Designing a Minibinder for a Bacterial YdhG-like Protein

A lone tyrosine stands among the glutamates and leucines of a mostly helical patch on our target, a bacterial YdhG-like domain-containing protein. The binder facing it is a 65-residue miniprotein. Nothing here is measured in a lab: structures and binding effects alike are computational predictions.

Target sequence: MSDVKTKKNNQSPLDFINTVAHTTRKEDSLYLLELMETVTGKKPVMWGDSIVGYDEYEMVYASGRKAHWPMVGFSPRKQNLSIYIMPGFSIIDDLLPVLGKHKTSKACLYINKLADVDLDILKQIIERAITYMRAKY

Starting binder: QSLLEMVEEIFKNGKVGDKHKRIARYLVKYSNPKSRKEIISYFERRAKELGSKKLLEIYLDLARQ

Here is the predicted structure of the unmutated complex.
């Protein structure tokens, strides 16, 4: 319910990332921007104020209400990078132990900086997420 | 802030890894022809100023795109 208000908009993802004050996080965000575009084959689109999303799916709630969400995406936050893994973590439970330093909560994978993780493993995580979402929706 | 200013900020110290090469290519991809020219020229100039083989490699990679 609380995330139903997140909507696609016309804000430039590059302009948004340029506002990130933390230099390492800005550079990491630019890397993720390119990586997710390459993996998904889709252009990045802003969702709400701070989410860079790729592709889109429709969710139907039990009430019959419909909402749209990005299939994968990320958000540079004040303290970390939030990476959205919409299928959840069961499809990547073999990859998380070898990813490097991270935290998980709900659909979010939290990484302080990309230097803390294996980028090939991160790429594989994103690949599995988008493949699963496209098969399901 | 212009894309050139962003490039200048990121690359000012000449530190370059594989991550930085991908960033440079991506920023050029999203630039208009004027900005692309400015960014590519920046890498040529900065590589010469610093004697940086890695910045020269970025310049050559971008100039061939």
């Amino acid at each position: 319910m609380s995330d139903v208000k997140t909507k696609k908009n016309n804000q430039s993802p590059l302009d948004f990332i340029n506002t990130v004050a933390h230099t390492t996080r800005k550079e990491d965000s630019l890397y993720l921007l390119e990586l997710m575009e390459t993996v998904t084959g889709k252009k990045p689109v802003m969702w709400g104020d701070s989410i860079v999303g790729y592709d889109e799916y429709e969710m139907v709630y039990a009430s019959g209400r419909k909402a749209h969400w990005p299939m994968v995406g990320f958000s540079p936050r004040k303290q970390n990078l939030s990476i959205y893994i919409m299928p959840g973590f069961s499809i990547i439970d073999d990859l998380l132990p070898v990813l490097g330093k991270h935290k998980t909560s709900k659909a979010c994978l939290y990484i302080n900086k990309l230097a803390d993780v294996d980028l090939d493993i991160l790429k594989q995580i994103i690949e599995r997420a988008i493949t699963y979402m496209r098969a399901k929706y | 802030q212009s894309l050139l200013e962003m490039v200048e900020e990121i690359f000012k110290n000449g530190k370059v890894g594989d991550k930085h090469k991908r960033i440079a290519r991506y920023l050029v991809k999203y630039s208009n022809p004027k900005s692309r020219k400015e960014i590519i020229s920046y890498f040529e100039r900065r590589a010469k100023e610093l004697g940086s083989k890695k910045l020269l490699e970025i310049y050559l990679d971008l100039a061939r795109q």

In the starting model, the binder's first helix lies near target Asn18, Lys26, Glu27 and Leu30. Its second helix runs from target Glu27, past that tyrosine, Tyr31, to Glu37. Every change is made in the binder, and each candidate is built from and compared with the reference, the best design so far.

1. Q: What do M6N and I10H do in the first helix? A: They make a far poorer predicted binder, and the starting design stays. Met6 originally rests against target Asn18 and Leu30, and Ile10 against Glu27. The candidate cannot be placed reliably. Polar replacements plausibly spoil a greasy helix face, though the blame cannot be divided between them.

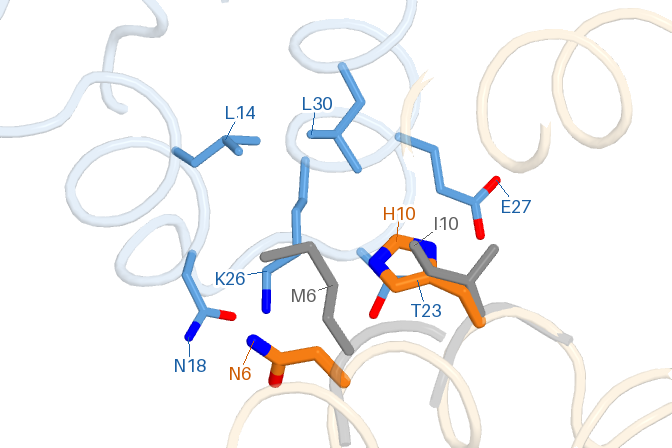
M6N and I10H laid onto the earlier pose near target Asn18, Glu27 and Leu30, with old side chains gray, new ones orange and target residues blue. Dashes in these pictures mark polar contacts in a single prediction; some don't hold up in repeat predictions, and the text doesn't count them.

2. Q: How about E5Q in the first helix and H20R in the second? A: This candidate strongly outperforms in silico and becomes the reference. His20 hydrogen-bonds to target Glu27, whereas the longer, positively charged Arg20 lies against it and forms a salt bridge. Binder Lys19 also engages Glu27, and the backbone of binder Gln1 hydrogen-bonds to target Asn18. Position 5 has no lasting target contact either way, so arginine is the likelier cause, although it is not tested alone.

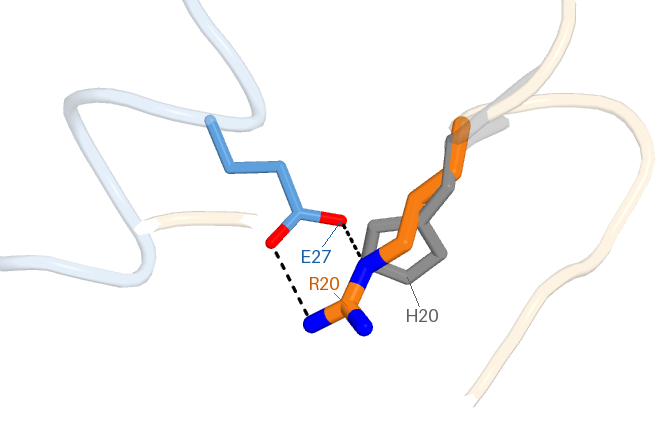
H20R beside target Glu27.

3. Q: What follows from M6L with V28F, one change in each of those helices? A: The result is a better predicted binder, and both carry forward. Leu6 keeps methionine's contact with target Leu30 but leaves Asn18, while neither residue at 28 stays in touch with the target. Binder Glu9 gains packing against target Lys26, and Gln1 loses its hydrogen bond. Leucine might fit more snugly, or phenylalanine might steady the fold; the contacts do not decide.

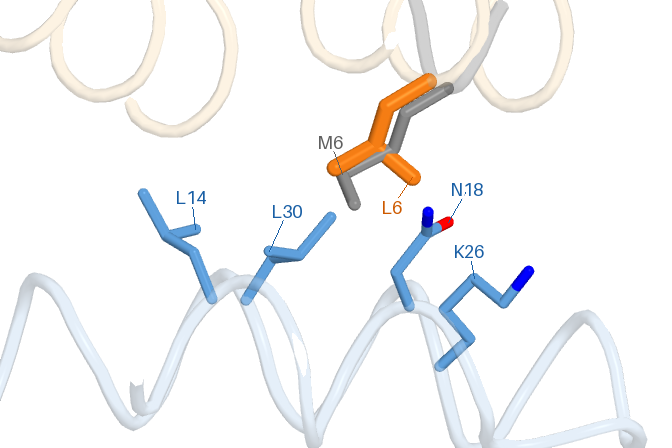
M6L among target Leu14, Asn18, Lys26 and Leu30.

4. Q: What happens with E9D in the first helix? A: It is expected to hurt, so Glu9 stays. Aspartate preserves the salt bridge to target Lys26 but gives up the packing against it. Being a carbon shorter, and less suited to helices, may outweigh having the same charge.

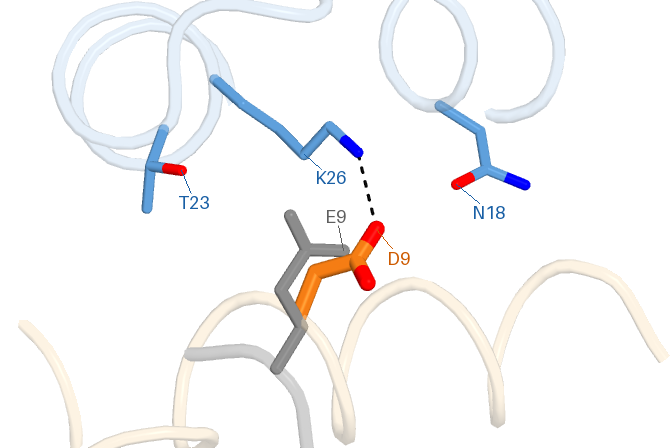
E9D near target Asn18, Thr23 and Lys26.

5. Q: How does the second helix respond to K19R and K29R? A: The pair underperforms in silico and is dropped. Lys19 bridges to target Glu27 and Asp28 and touches Tyr31. Arg19 loses those salt bridges, lying against Tyr31 and Leu119 instead. Arg29 keeps lysine's bridge to target Glu37, which makes position 19 the likelier culprit.

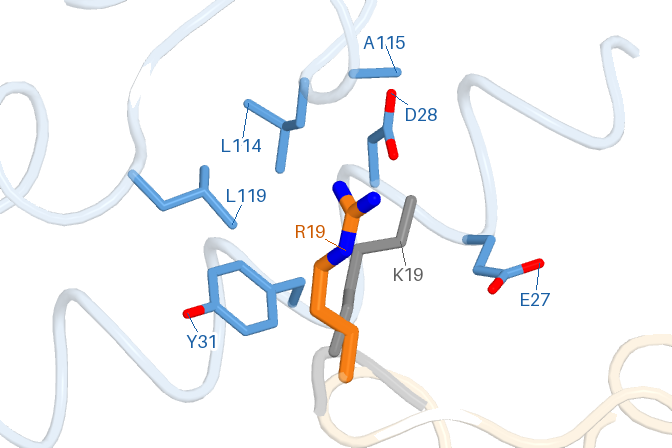
K19R with target Glu27, Asp28, Tyr31 and Leu119.

6. Q: What is the effect of I10P in the first helix? A: Predicted binding falls sharply, and the reference stands. Ile10 touches target Glu27 and Leu30, but with proline no dependable binding arrangement emerges. Proline lacks the backbone hydrogen a helix needs, so it probably distorts this segment.

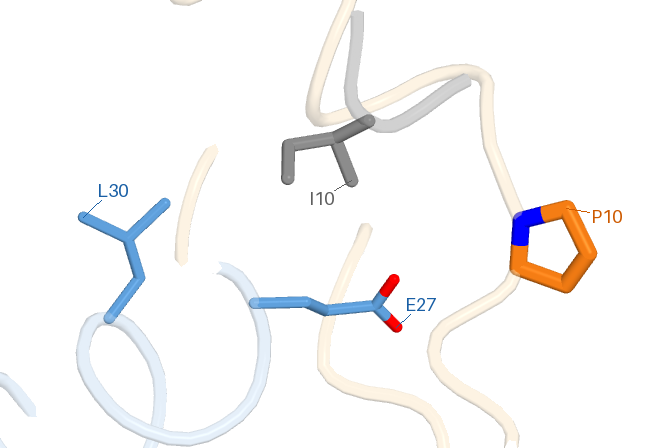
I10P laid onto the earlier pose near target Glu27 and Leu30.

7. Q: And I10V at the same spot? A: Valine gives a better predicted binder, which becomes the reference. Val10 stays against target Glu27 but no longer reaches Leu30. Losing a contact does not explain a gain, though a smaller nonpolar side chain may let the helix settle more comfortably.

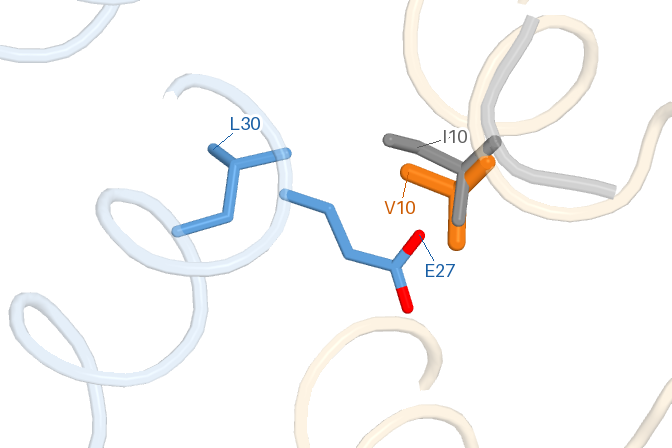
I10V near target Glu27 and Leu30.

8. Q: What about V16A in a loop and L60E in the fourth helix? A: The prediction is essentially unchanged, and neither is kept. Both positions lack persistent target contacts before and after. Binder Lys19 stops packing against target Glu27, at no evident cost.

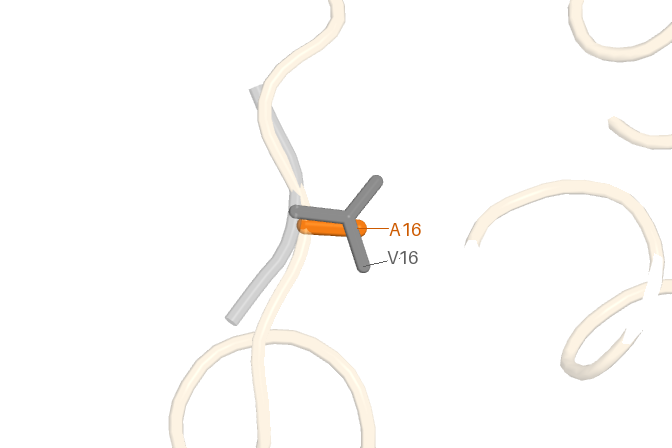
V16A, with no target residue close enough to draw.

9. Q: How does V16A fare alongside E9D? A: This combination underperforms in silico and is set aside. Asp9 still bridges to target Lys26, and Ala16 remains clear of the target. Binder Lys19 and Arg22 lose packing against target Glu27 and Glu34, respectively. Since E9D is also unfavorable alone, it is the main suspect.

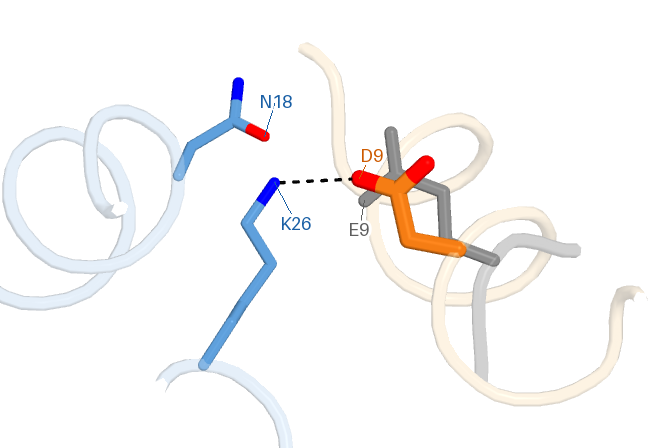
E9D near target Asn18 and Lys26.

10. Q: What does L6I do to the first helix? A: It yields a poorer predicted binder, so leucine remains. In the current reference Leu6 touches target Asn18, and Ile6 does too, while binder Leu27 gains contact with target Leu14. These contacts leave the decline unexplained; isoleucine's branch next to the backbone may fit awkwardly here.

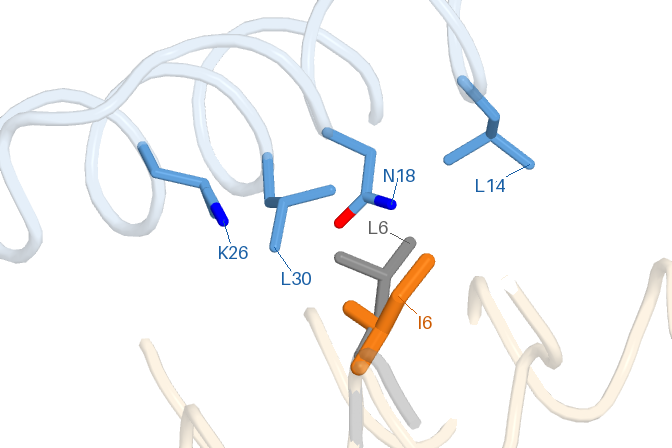
L6I among target Leu14, Asn18, Lys26 and Leu30.

11. Q: What comes of Q1E at the N-terminus with Y26F in the second helix? A: Together they are expected to hurt badly, and both are discarded. Tyr26 lies along target Leu33, Glu34 and Glu37, hydrogen-bonding to the last. Phe26, lacking the hydroxyl, loses Glu37 entirely, and binder Arg22 loses its packing against Glu34. Position 1 has no stable target contact in either form, so the missing hydroxyl is the more probable cause.

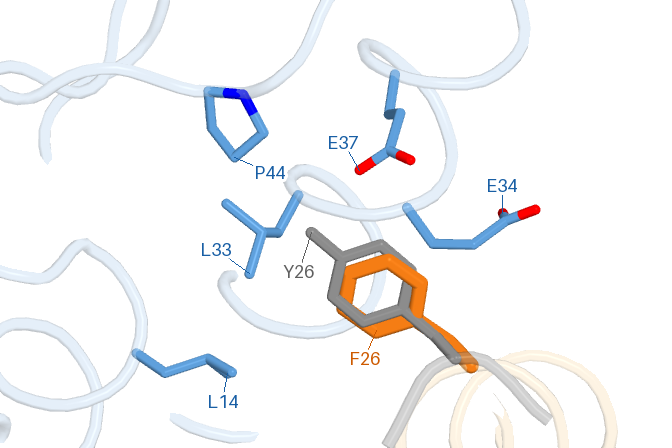
Y26F with target Leu33, Glu34 and Glu37.

12. Q: How does Y30Q, farther along that helix, compare? A: It performs about as well in silico, and the reference keeps Tyr30. The tyrosine touches and hydrogen-bonds to target Glu37, whereas Gln30 contacts Leu14. Binder Leu27 also gains target Leu30, while Arg22 loses packing against target Glu34. The gains may offset the losses.

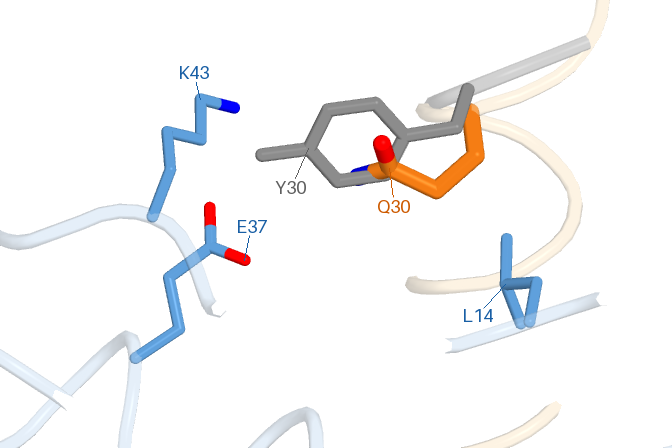
Y30Q near target Leu14, Glu37 and Lys43.

13. Q: What do the loop changes S2V and N32D bring? A: Predicted binding holds level, and neither is adopted. Val2 reaches target Asn18, which serine does not, and position 32 remains off the interface. Binder Lys19 loses packing against target Glu27. The new contact at the edge appears to add little.

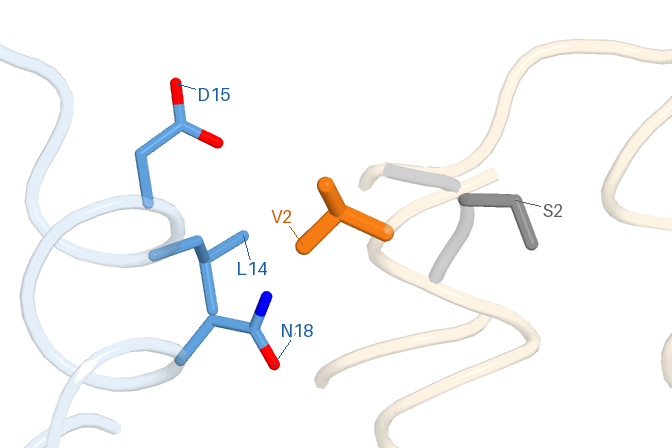
S2V near target Leu14, Asp15 and Asn18.

14. Q: What happens when the second helix takes R20Q and L27A? A: The candidate underperforms severely in silico and is rejected. In the reference, Arg20 forms a salt bridge with target Glu27, and binder Leu27 only grazes target Leu14 and Leu30. With both replaced, the binder's placement becomes uncertain. Removing the charge is a plausible cause, but shrinking the leucine could also loosen the fold.

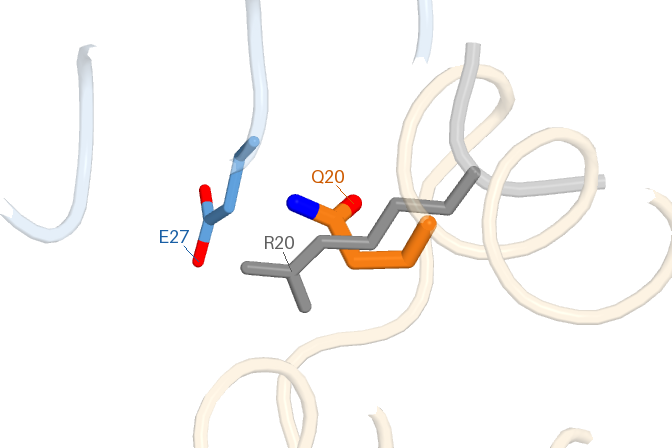
R20Q beside target Glu27.

15. Q: What about Y26F paired with K29E in the same helix? A: This is a much poorer predicted binder, and it goes no further. Tyr26 and Lys29 both hold target Glu37, by a hydrogen bond and a salt bridge, and the candidate has no trustworthy modelled position. Removing the hydroxyl while putting a negative charge near Glu37 likely turns attraction into repulsion.

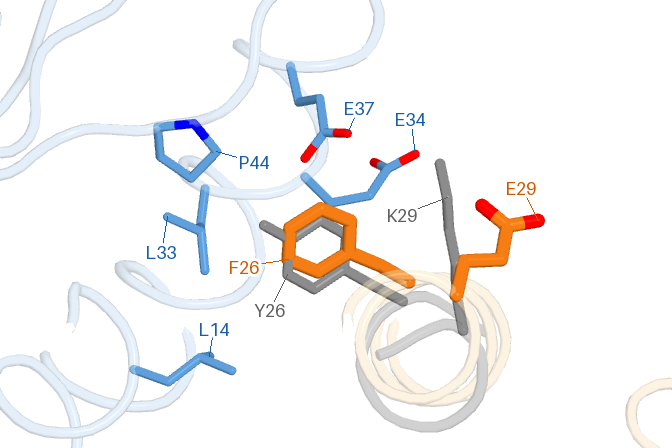
Y26F and K29E near target Leu33, Glu34 and Glu37.

16. Q: What does S2V do alone? A: It is expected to make little difference, so Ser2 stays. Val2 again touches target Asn18, and binder Gln5 now hydrogen-bonds to that residue, while Arg22 loses packing against target Glu34. Extra contact with Asn18 seems to earn no net benefit.

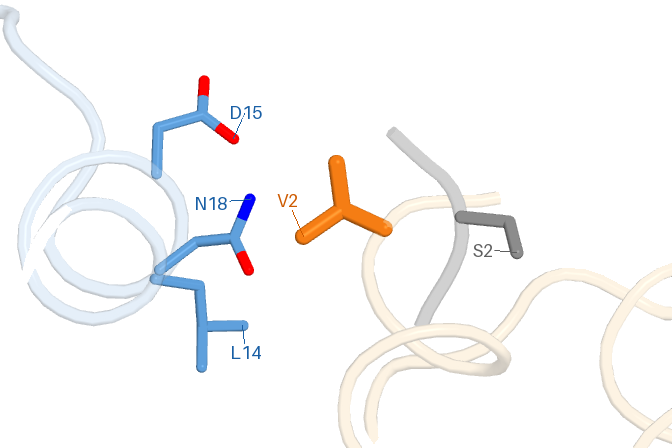
S2V alongside target Leu14, Asp15 and Asn18.

17. Q: How does K19P fare, early in the second helix? A: It is expected to hurt greatly, and the reference is retained. Lys19 lies against target Glu27 and Tyr31 and bridges to Asp28; the proline version finds no convincing place on the target. Proline removes both charge and reach, and may also disturb the helix.

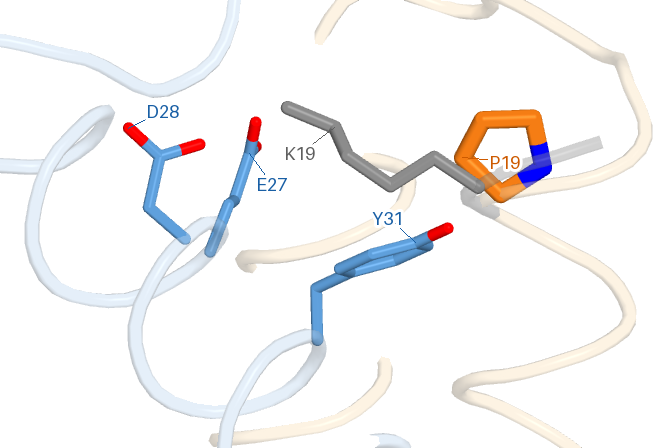
K19P near target Glu27, Asp28 and Tyr31.

The best design overall is candidate 7, carrying E5Q, M6L, V10 in place of isoleucine (I10V), H20R and V28F. It is a far better predicted binder than the start, with a confidently modelled interface.

Final binder: QSLLQLVEEVFKNGKVGDKRKRIARYLFKYSNPKSRKEIISYFERRAKELGSKKLLEIYLDLARQ

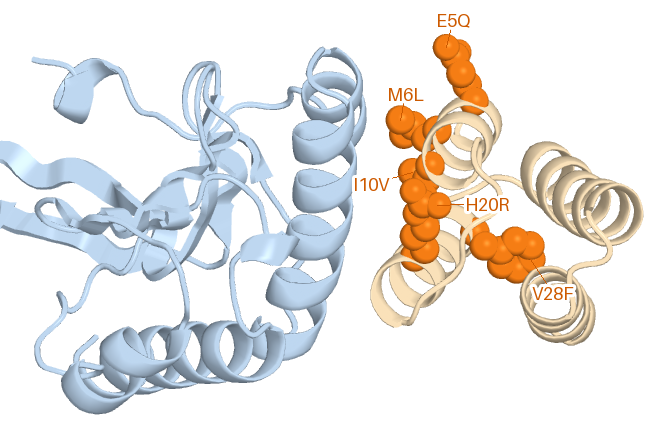
The final complex, with the target pale blue, the binder pale orange and side chains that differ from the start as orange spheres.

So what does this target want? The predictions favor a positively charged second helix facing its acidic stripe: binder Lys19 at target Asp28, Arg20 at Glu27, Arg22 at Glu34 and Lys29 at Glu37. Binder Ile23, never varied, supplies nonpolar contact with target Glu27, Leu30 and Tyr31. Position 26 appears to need tyrosine, whose ring meets target Leu33 and Glu34 while its hydroxyl reaches Glu37. Position 30, by contrast, tolerates glutamine.

On the first helix, the predictions favor leucine at 6, a compact valine at 10, and glutamate over aspartate at 9, opposite target Lys26. They argue against proline at 10 or 19. With less certainty, because these changes come in pairs, they also disfavor polar residues at 6 and 10, arginine at 19, loss of the charge at 20 and an acid at 29.